Nanobody mutations against a DUF4936 family protein

A leucine at the end of a helix marked this site on the target, a DUF4936 family protein from Oxalobacteraceae. Beside it lay an arginine, a glycine-containing loop and a second helical stretch.

Target sequence: MDLYIYYRVGTAQAISLFGKIKGVQAMLQARLGIAGALKRRPGEQDGLQTWMEIYPDIPPAQADAFSRTLAQALADCGAADLISGERHVEQFEDVAPCA

Starting nanobody (VHH): QVQLQESGGGLVQAGGSLRLSCAASGIIRRILVMAWYRQTPGKQRERIAIIYLNGRIKYVDSVKGRFTISRDDAKNTMYLQMNSLIPEDTAVYYCNLVGLDSHGITDFWGRGTQVTVSS

Residues were numbered sequentially along each chain, with no antibody scheme. All structures were modelled, and each effect came from comparing computed interfaces rather than from measurement.

At the start, all three binder CDRs met the target. CDR1 lay against target L32, with a hydrogen bond from the backbone of binder I31 to target Q62. CDR2 covered target L32, G33, I34 and their neighbours, while in CDR3, D107 formed a salt bridge with target R31. Each mutation was made in the binder, on the current lead, meaning the highest-ranked design up to that point.

1. Y52L replaced a CDR2 tyrosine that rested on target L32 and G33. The mutant ranked lower and was set aside. It could not be placed on the target with confidence, so any explanation is tentative. Glycine leaves the backbone exposed, and a flat ring may have covered that surface better than a branched leucine.

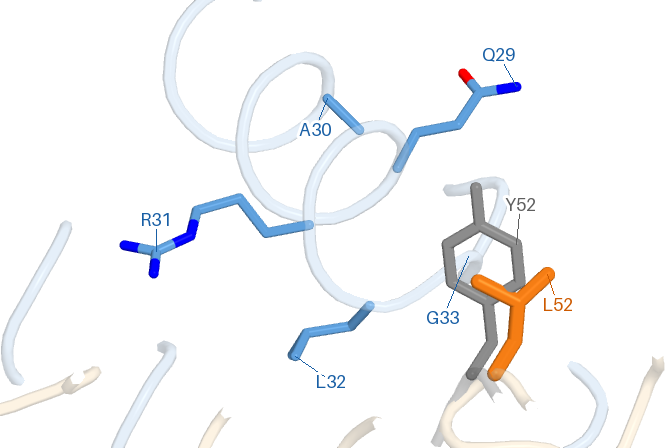
Y52L beside target R31, L32 and G33, with the old side chain in gray, the new one in orange and target residues in blue. Dashes in these pictures mark polar contacts in a single prediction; the description keeps to bonds found in a majority of the models.

2. T106R altered a CDR3 threonine with no consistent target contact. The ranking was essentially unchanged, and the current lead stayed. The arginine only grazed target R31, while binder R30 settled against target Q62. Position 106 probably lay too far from the target to matter much.

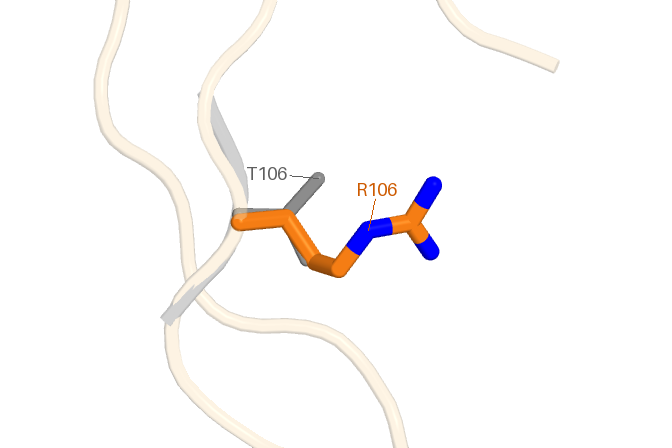
T106R, with no target residue near enough to be drawn.

3. L100V shortened a CDR3 side chain that lay on target A65 and T69. Predicted binding was about the same, and the mutation was not kept. Valine scarcely reached those residues, while binder L53 picked up target P59. Either the leucine had contributed little or the new contact made up for it.

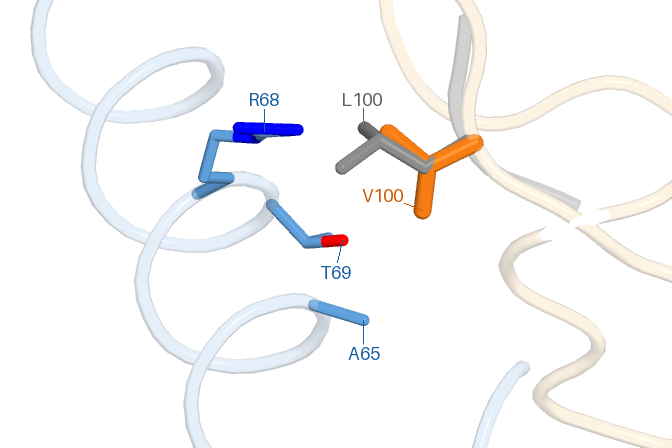
L100V near target A65, R68 and T69.

4. I105L reshaped a CDR3 residue that touched target M27, R31 and T69. This mutant was predicted to bind better and became the current lead. The leucine kept R31 and T69 but traded M27 for target L32, and binder R30 came against target Q62. Leucine branches farther from the backbone than isoleucine, which may have suited this largely nonpolar patch.

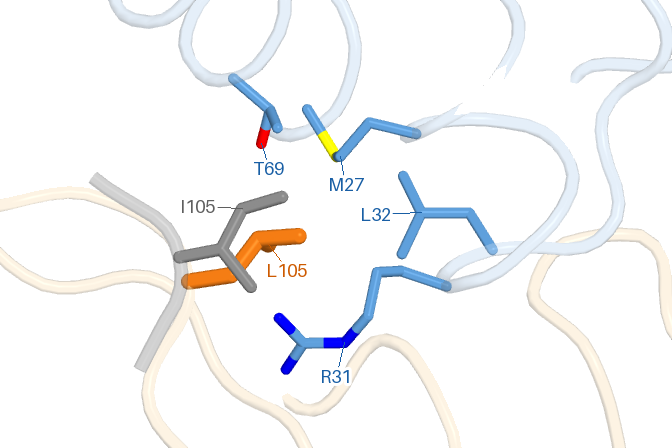
I105L among target M27, R31, L32 and T69.

5. L32F enlarged the binder's own L32, in CDR1, which had packed against the target's L32. It ranked higher and was carried forward with I105L. The ring retained that contact and extended to target Q62, A65 and T69, plausibly bridging the two helical stretches. Binder L53 gained target P59, although binder R30 eased away from target Q62 and binder L100 from target A65 and R68.

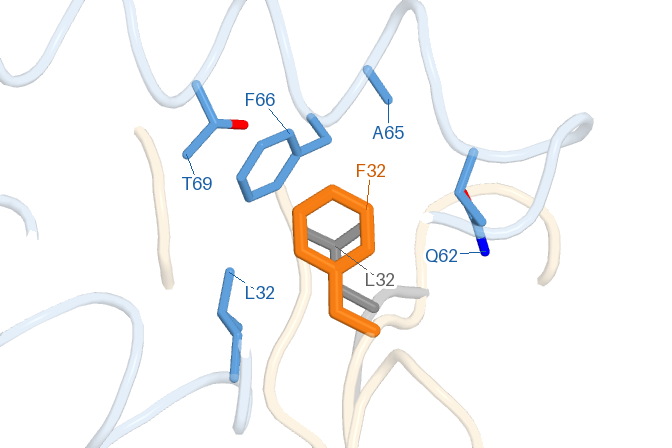
Binder L32F with target L32, Q62, A65, F66 and T69.

6. R56K exchanged one positive residue for another at a CDR2 position that just brushed target G33. The ranking hardly moved, so arginine was retained. Lysine made no lasting contact, suggesting that this side chain added little to the interface.

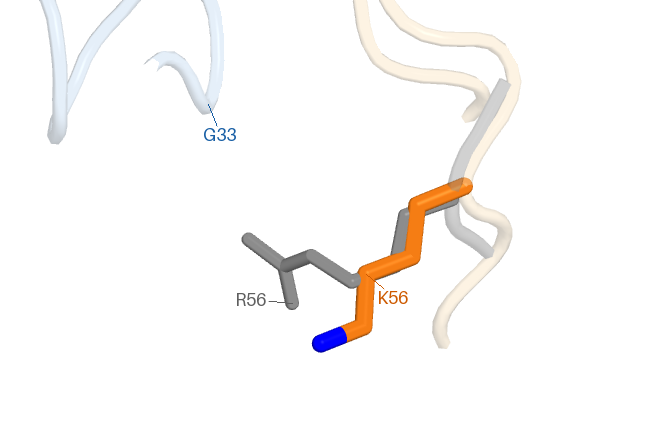
R56K near target G33.

7. Y52A removed the ring that covered target L32 and G33. Predicted binding was far worse. Alanine touched only G33, and the hydrogen bond from binder I31 to target Q62 disappeared. Binder R47 gained a hydrogen bond to the backbone of target A30, and binder R56 a salt bridge with target D57, but these did not compensate. The ring had probably helped seat the whole binder.

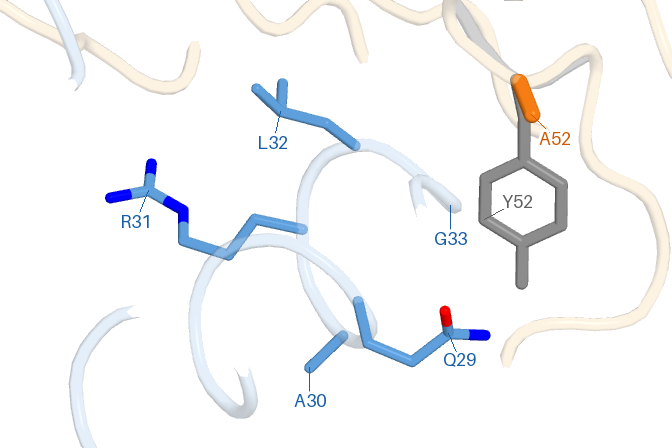
Y52A beside target R31, L32 and G33.

8. R56P put proline in place of the arginine that skimmed target G33. The mutant ranked far lower, and its placement on the target was uncertain. Since lysine had been tolerated, the likely problem was the backbone: proline restricts its angles and lacks an amide hydrogen, which could have distorted CDR2.

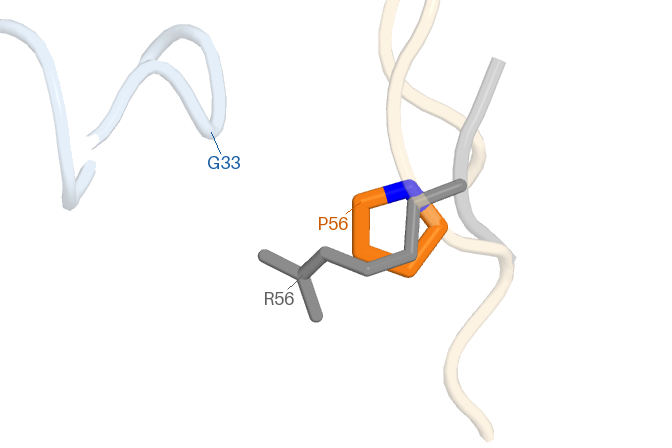
R56P near target G33, with the mutant overlaid on the current lead's pose.

9. L53R changed a CDR2 leucine that nestled among target L32, I34, P59, Q62 and F66 and made a backbone-to-backbone hydrogen bond with target L32. It was predicted to bind much worse. Arginine kept only P59, and binder I31 lost its bond to target Q62. Binder F32 shifted from target A65 toward I34 and P59. A long, charged side chain apparently could not occupy this hydrophobic hollow.

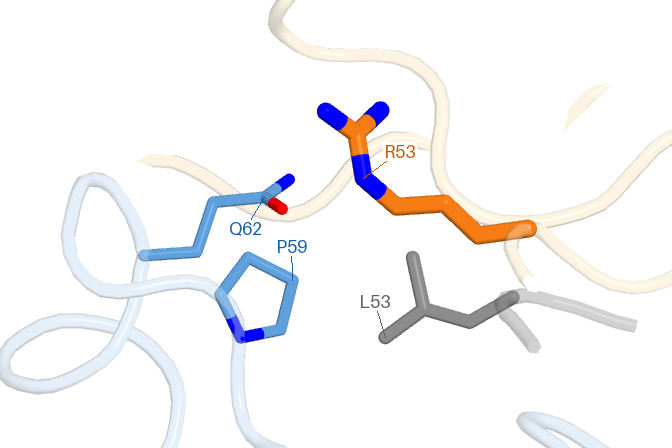
L53R with target P59 and Q62, the earlier binder overlaid on the new pose.

10. F32N substituted a small amide for the binder ring spanning target L32, Q62, A65 and T69. This ranked below the current lead. Asparagine formed a hydrogen bond to target Q62, and binder L100 gained target L32, A65 and F66. However, binder I31 lost its bond to target Q62, and binder L53 lost target Q62 and F66. A polar contact seemed a poor trade for broad nonpolar coverage here.

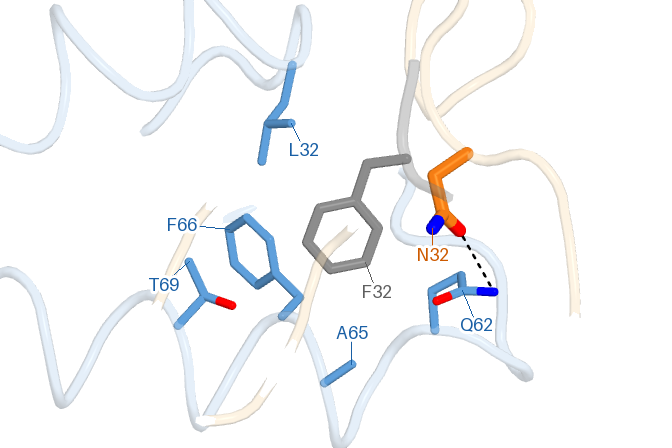
F32N with target L32, Q62, A65, F66 and T69.

11. V33F enlarged a CDR1 valine that sat against target L32. The ranking fell sharply, and no reliable bound arrangement emerged. The ring may have been too large for the space between the binder's loops and the target leucine.

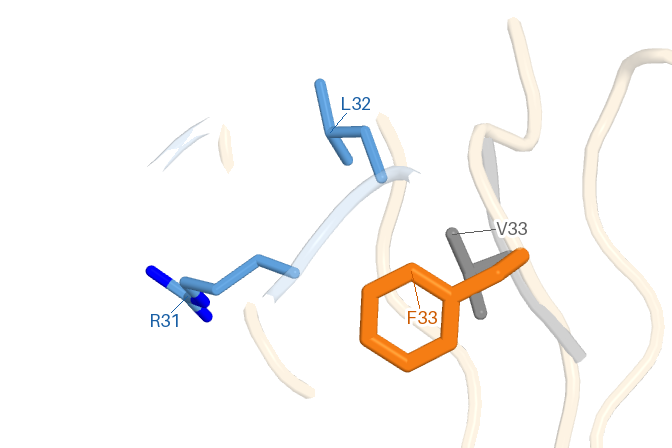
V33F near target R31 and L32, with the mutant overlaid on the current lead's pose.

12. L53Y placed an aromatic residue where leucine filled the hollow between target L32, I34, P59, Q62 and F66. Much worse binding was predicted. Tyrosine lay on target I34, D57 and P59 and hydrogen-bonded to the D57 backbone, but the backbone bond to target L32 was gone. As with arginine, binder I31 lost its bond to target Q62 and binder N54 left target I34. The hollow seemed unable to take either larger side chain.

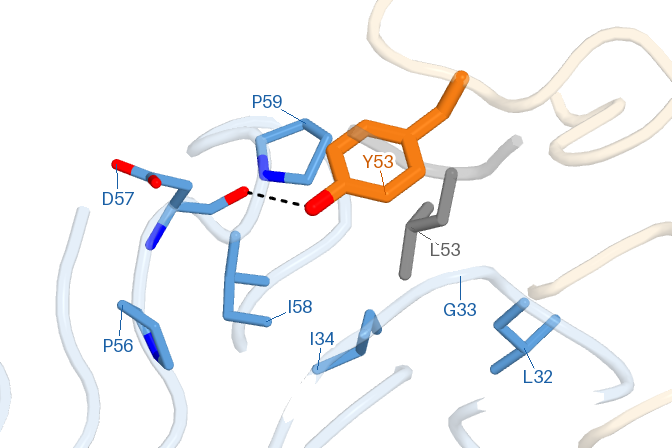
L53Y with target L32, G33, I34, D57 and P59.

13. V98S made a CDR3 residue smaller and polar, where valine only lightly touched target R31 and L32. The mutant ranked far lower. Serine still grazed target R31, but binder I31 lost its bond to target Q62 and binder L105 lost target T69. The valine's faint contacts did not explain so large an effect; it may have supported the neighbouring loops.

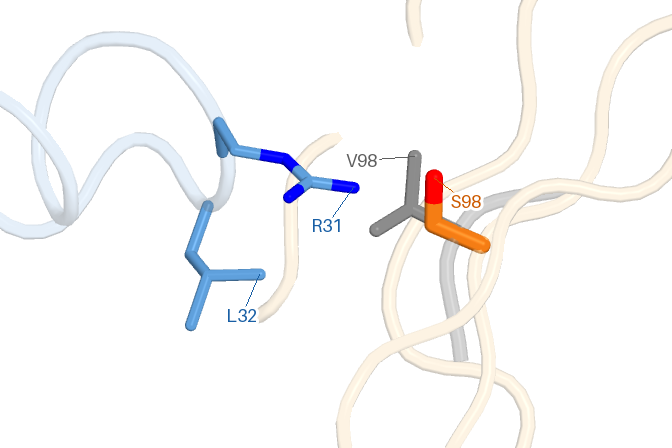
V98S near target R31 and L32.

14. L105R introduced a charge at a leucine that, in the current lead, rested on target T69. It was predicted to bind far worse, with no dependable placement on the target. Both isoleucine and leucine had packed here, so arginine may have been too long and polar, and target R31 could have repelled it.

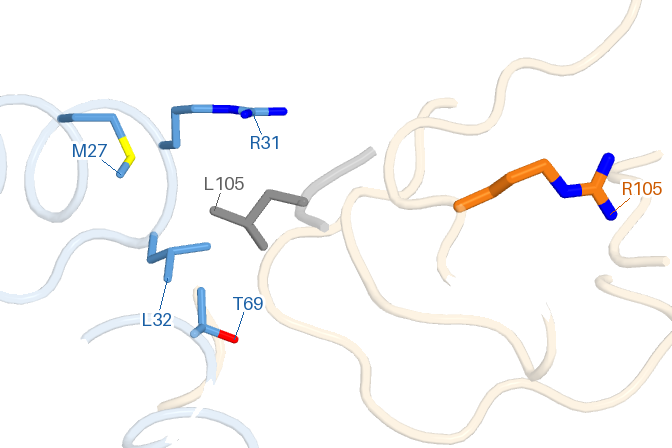
L105R with target M27, R31, L32 and T69, the mutant overlaid on the current lead's pose.

15. Y52D put a short acid in place of the tyrosine over target L32 and G33. This ranked far below the current lead, and how it would sit on the target was unclear. Together with leucine and alanine, the result suggested a need for a broad side chain, with the smaller replacements costing most.

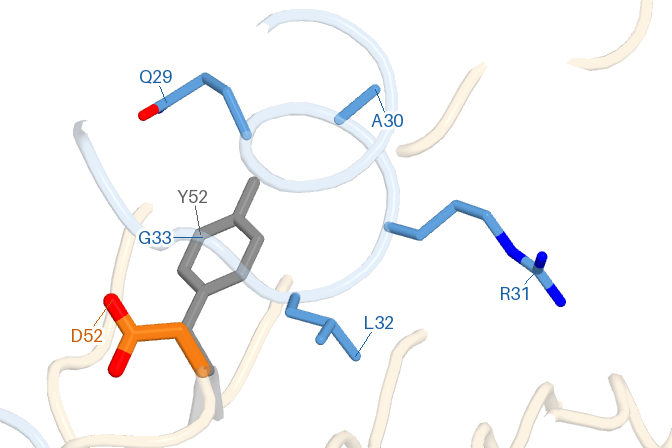
Y52D beside target R31, L32 and G33.

16. V33M gave a longer, flexible side chain to the binder position touching target L32. Predicted binding was again far worse. Methionine made only glancing contact with target R31 and L32. Like phenylalanine, it was hydrophobic but larger than valine, which pointed to a tight limit on size or shape.

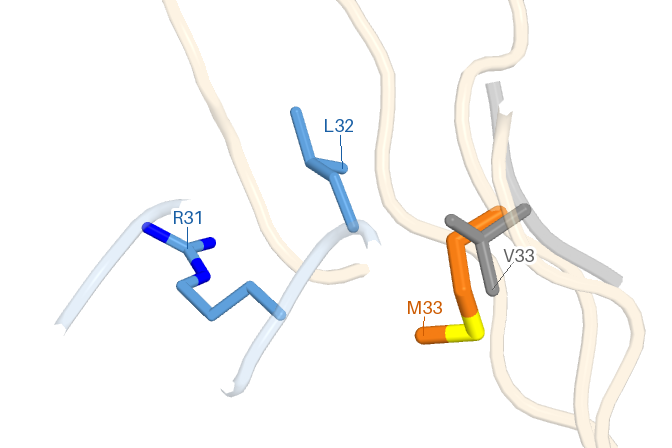
V33M near target R31 and L32.

17. R30W replaced a CDR1 arginine that only just reached target Q62. The mutant ranked lower and was not kept. Tryptophan packed against target Q62 and A65, so the added contact did not explain the outcome. Its bulk may have been awkward at this edge of the site.

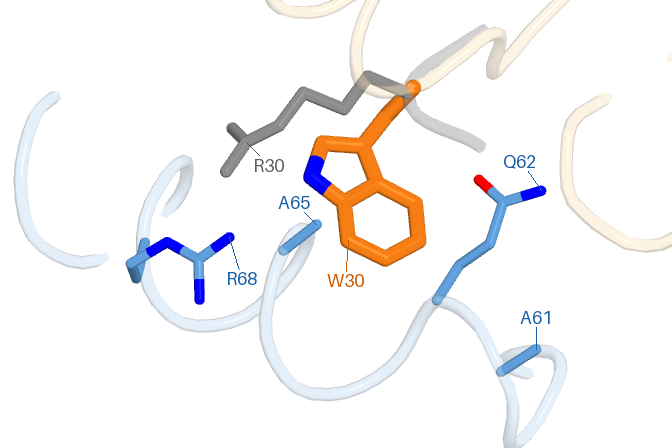
R30W with target A61, Q62, A65 and R68.

18. R30N put a short amide in place of the same arginine near target Q62. It was predicted to bind better and became the current lead. Asparagine lay against target Q62 and A65, as tryptophan had, but also formed a hydrogen bond to Q62. That pairing of amides, achieved with little bulk, was the likely advantage.

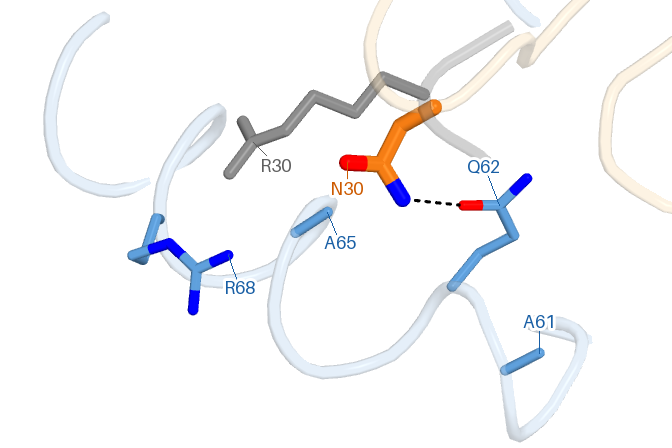
R30N with target A61, Q62, A65 and R68.

The best design overall carried I105L, L32F and R30N. It ranked far higher than the starting nanobody, and its interface was predicted with confidence.

Final sequence: QVQLQESGGGLVQAGGSLRLSCAASGIIRNIFVMAWYRQTPGKQRERIAIIYLNGRIKYVDSVKGRFTISRDDAKNTMYLQMNSLIPEDTAVYYCNLVGLDSHGLTDFWGRGTQVTVSS

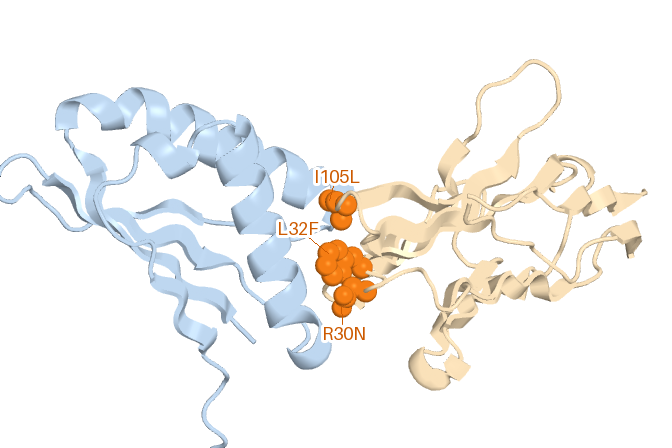
The final complex, with the target in pale blue, the binder in pale orange and the side chains that differ from the start as orange spheres.

For this target, the predictions favored closely fitted nonpolar side chains around its L32. On the binder, that meant phenylalanine at 32 reaching toward the target's A65 helix, compact valine at 33, a tyrosine ring at 52 over target G33, and leucine at 53 in the hollow lined by target I34, P59 and F66. Leucine at 105 covered target R31 and T69, and valine was preferred to serine at 98 despite little direct contact.

Polar contacts framed this core. Binder N30 and the I31 backbone bonded to target Q62, the L53 backbone to target L32, and N54 to the target G33 backbone, while binder D107 paired with target R31. Binder positions 56, 100 and 106 tolerated lysine, valine and arginine, respectively. The predictions argued against extra bulk at 30, 33 or 53, smaller side chains at 32 or 52, charge at 52, 53 or 105, and proline at 56. New polar bonds did not make up for disturbed packing in the core.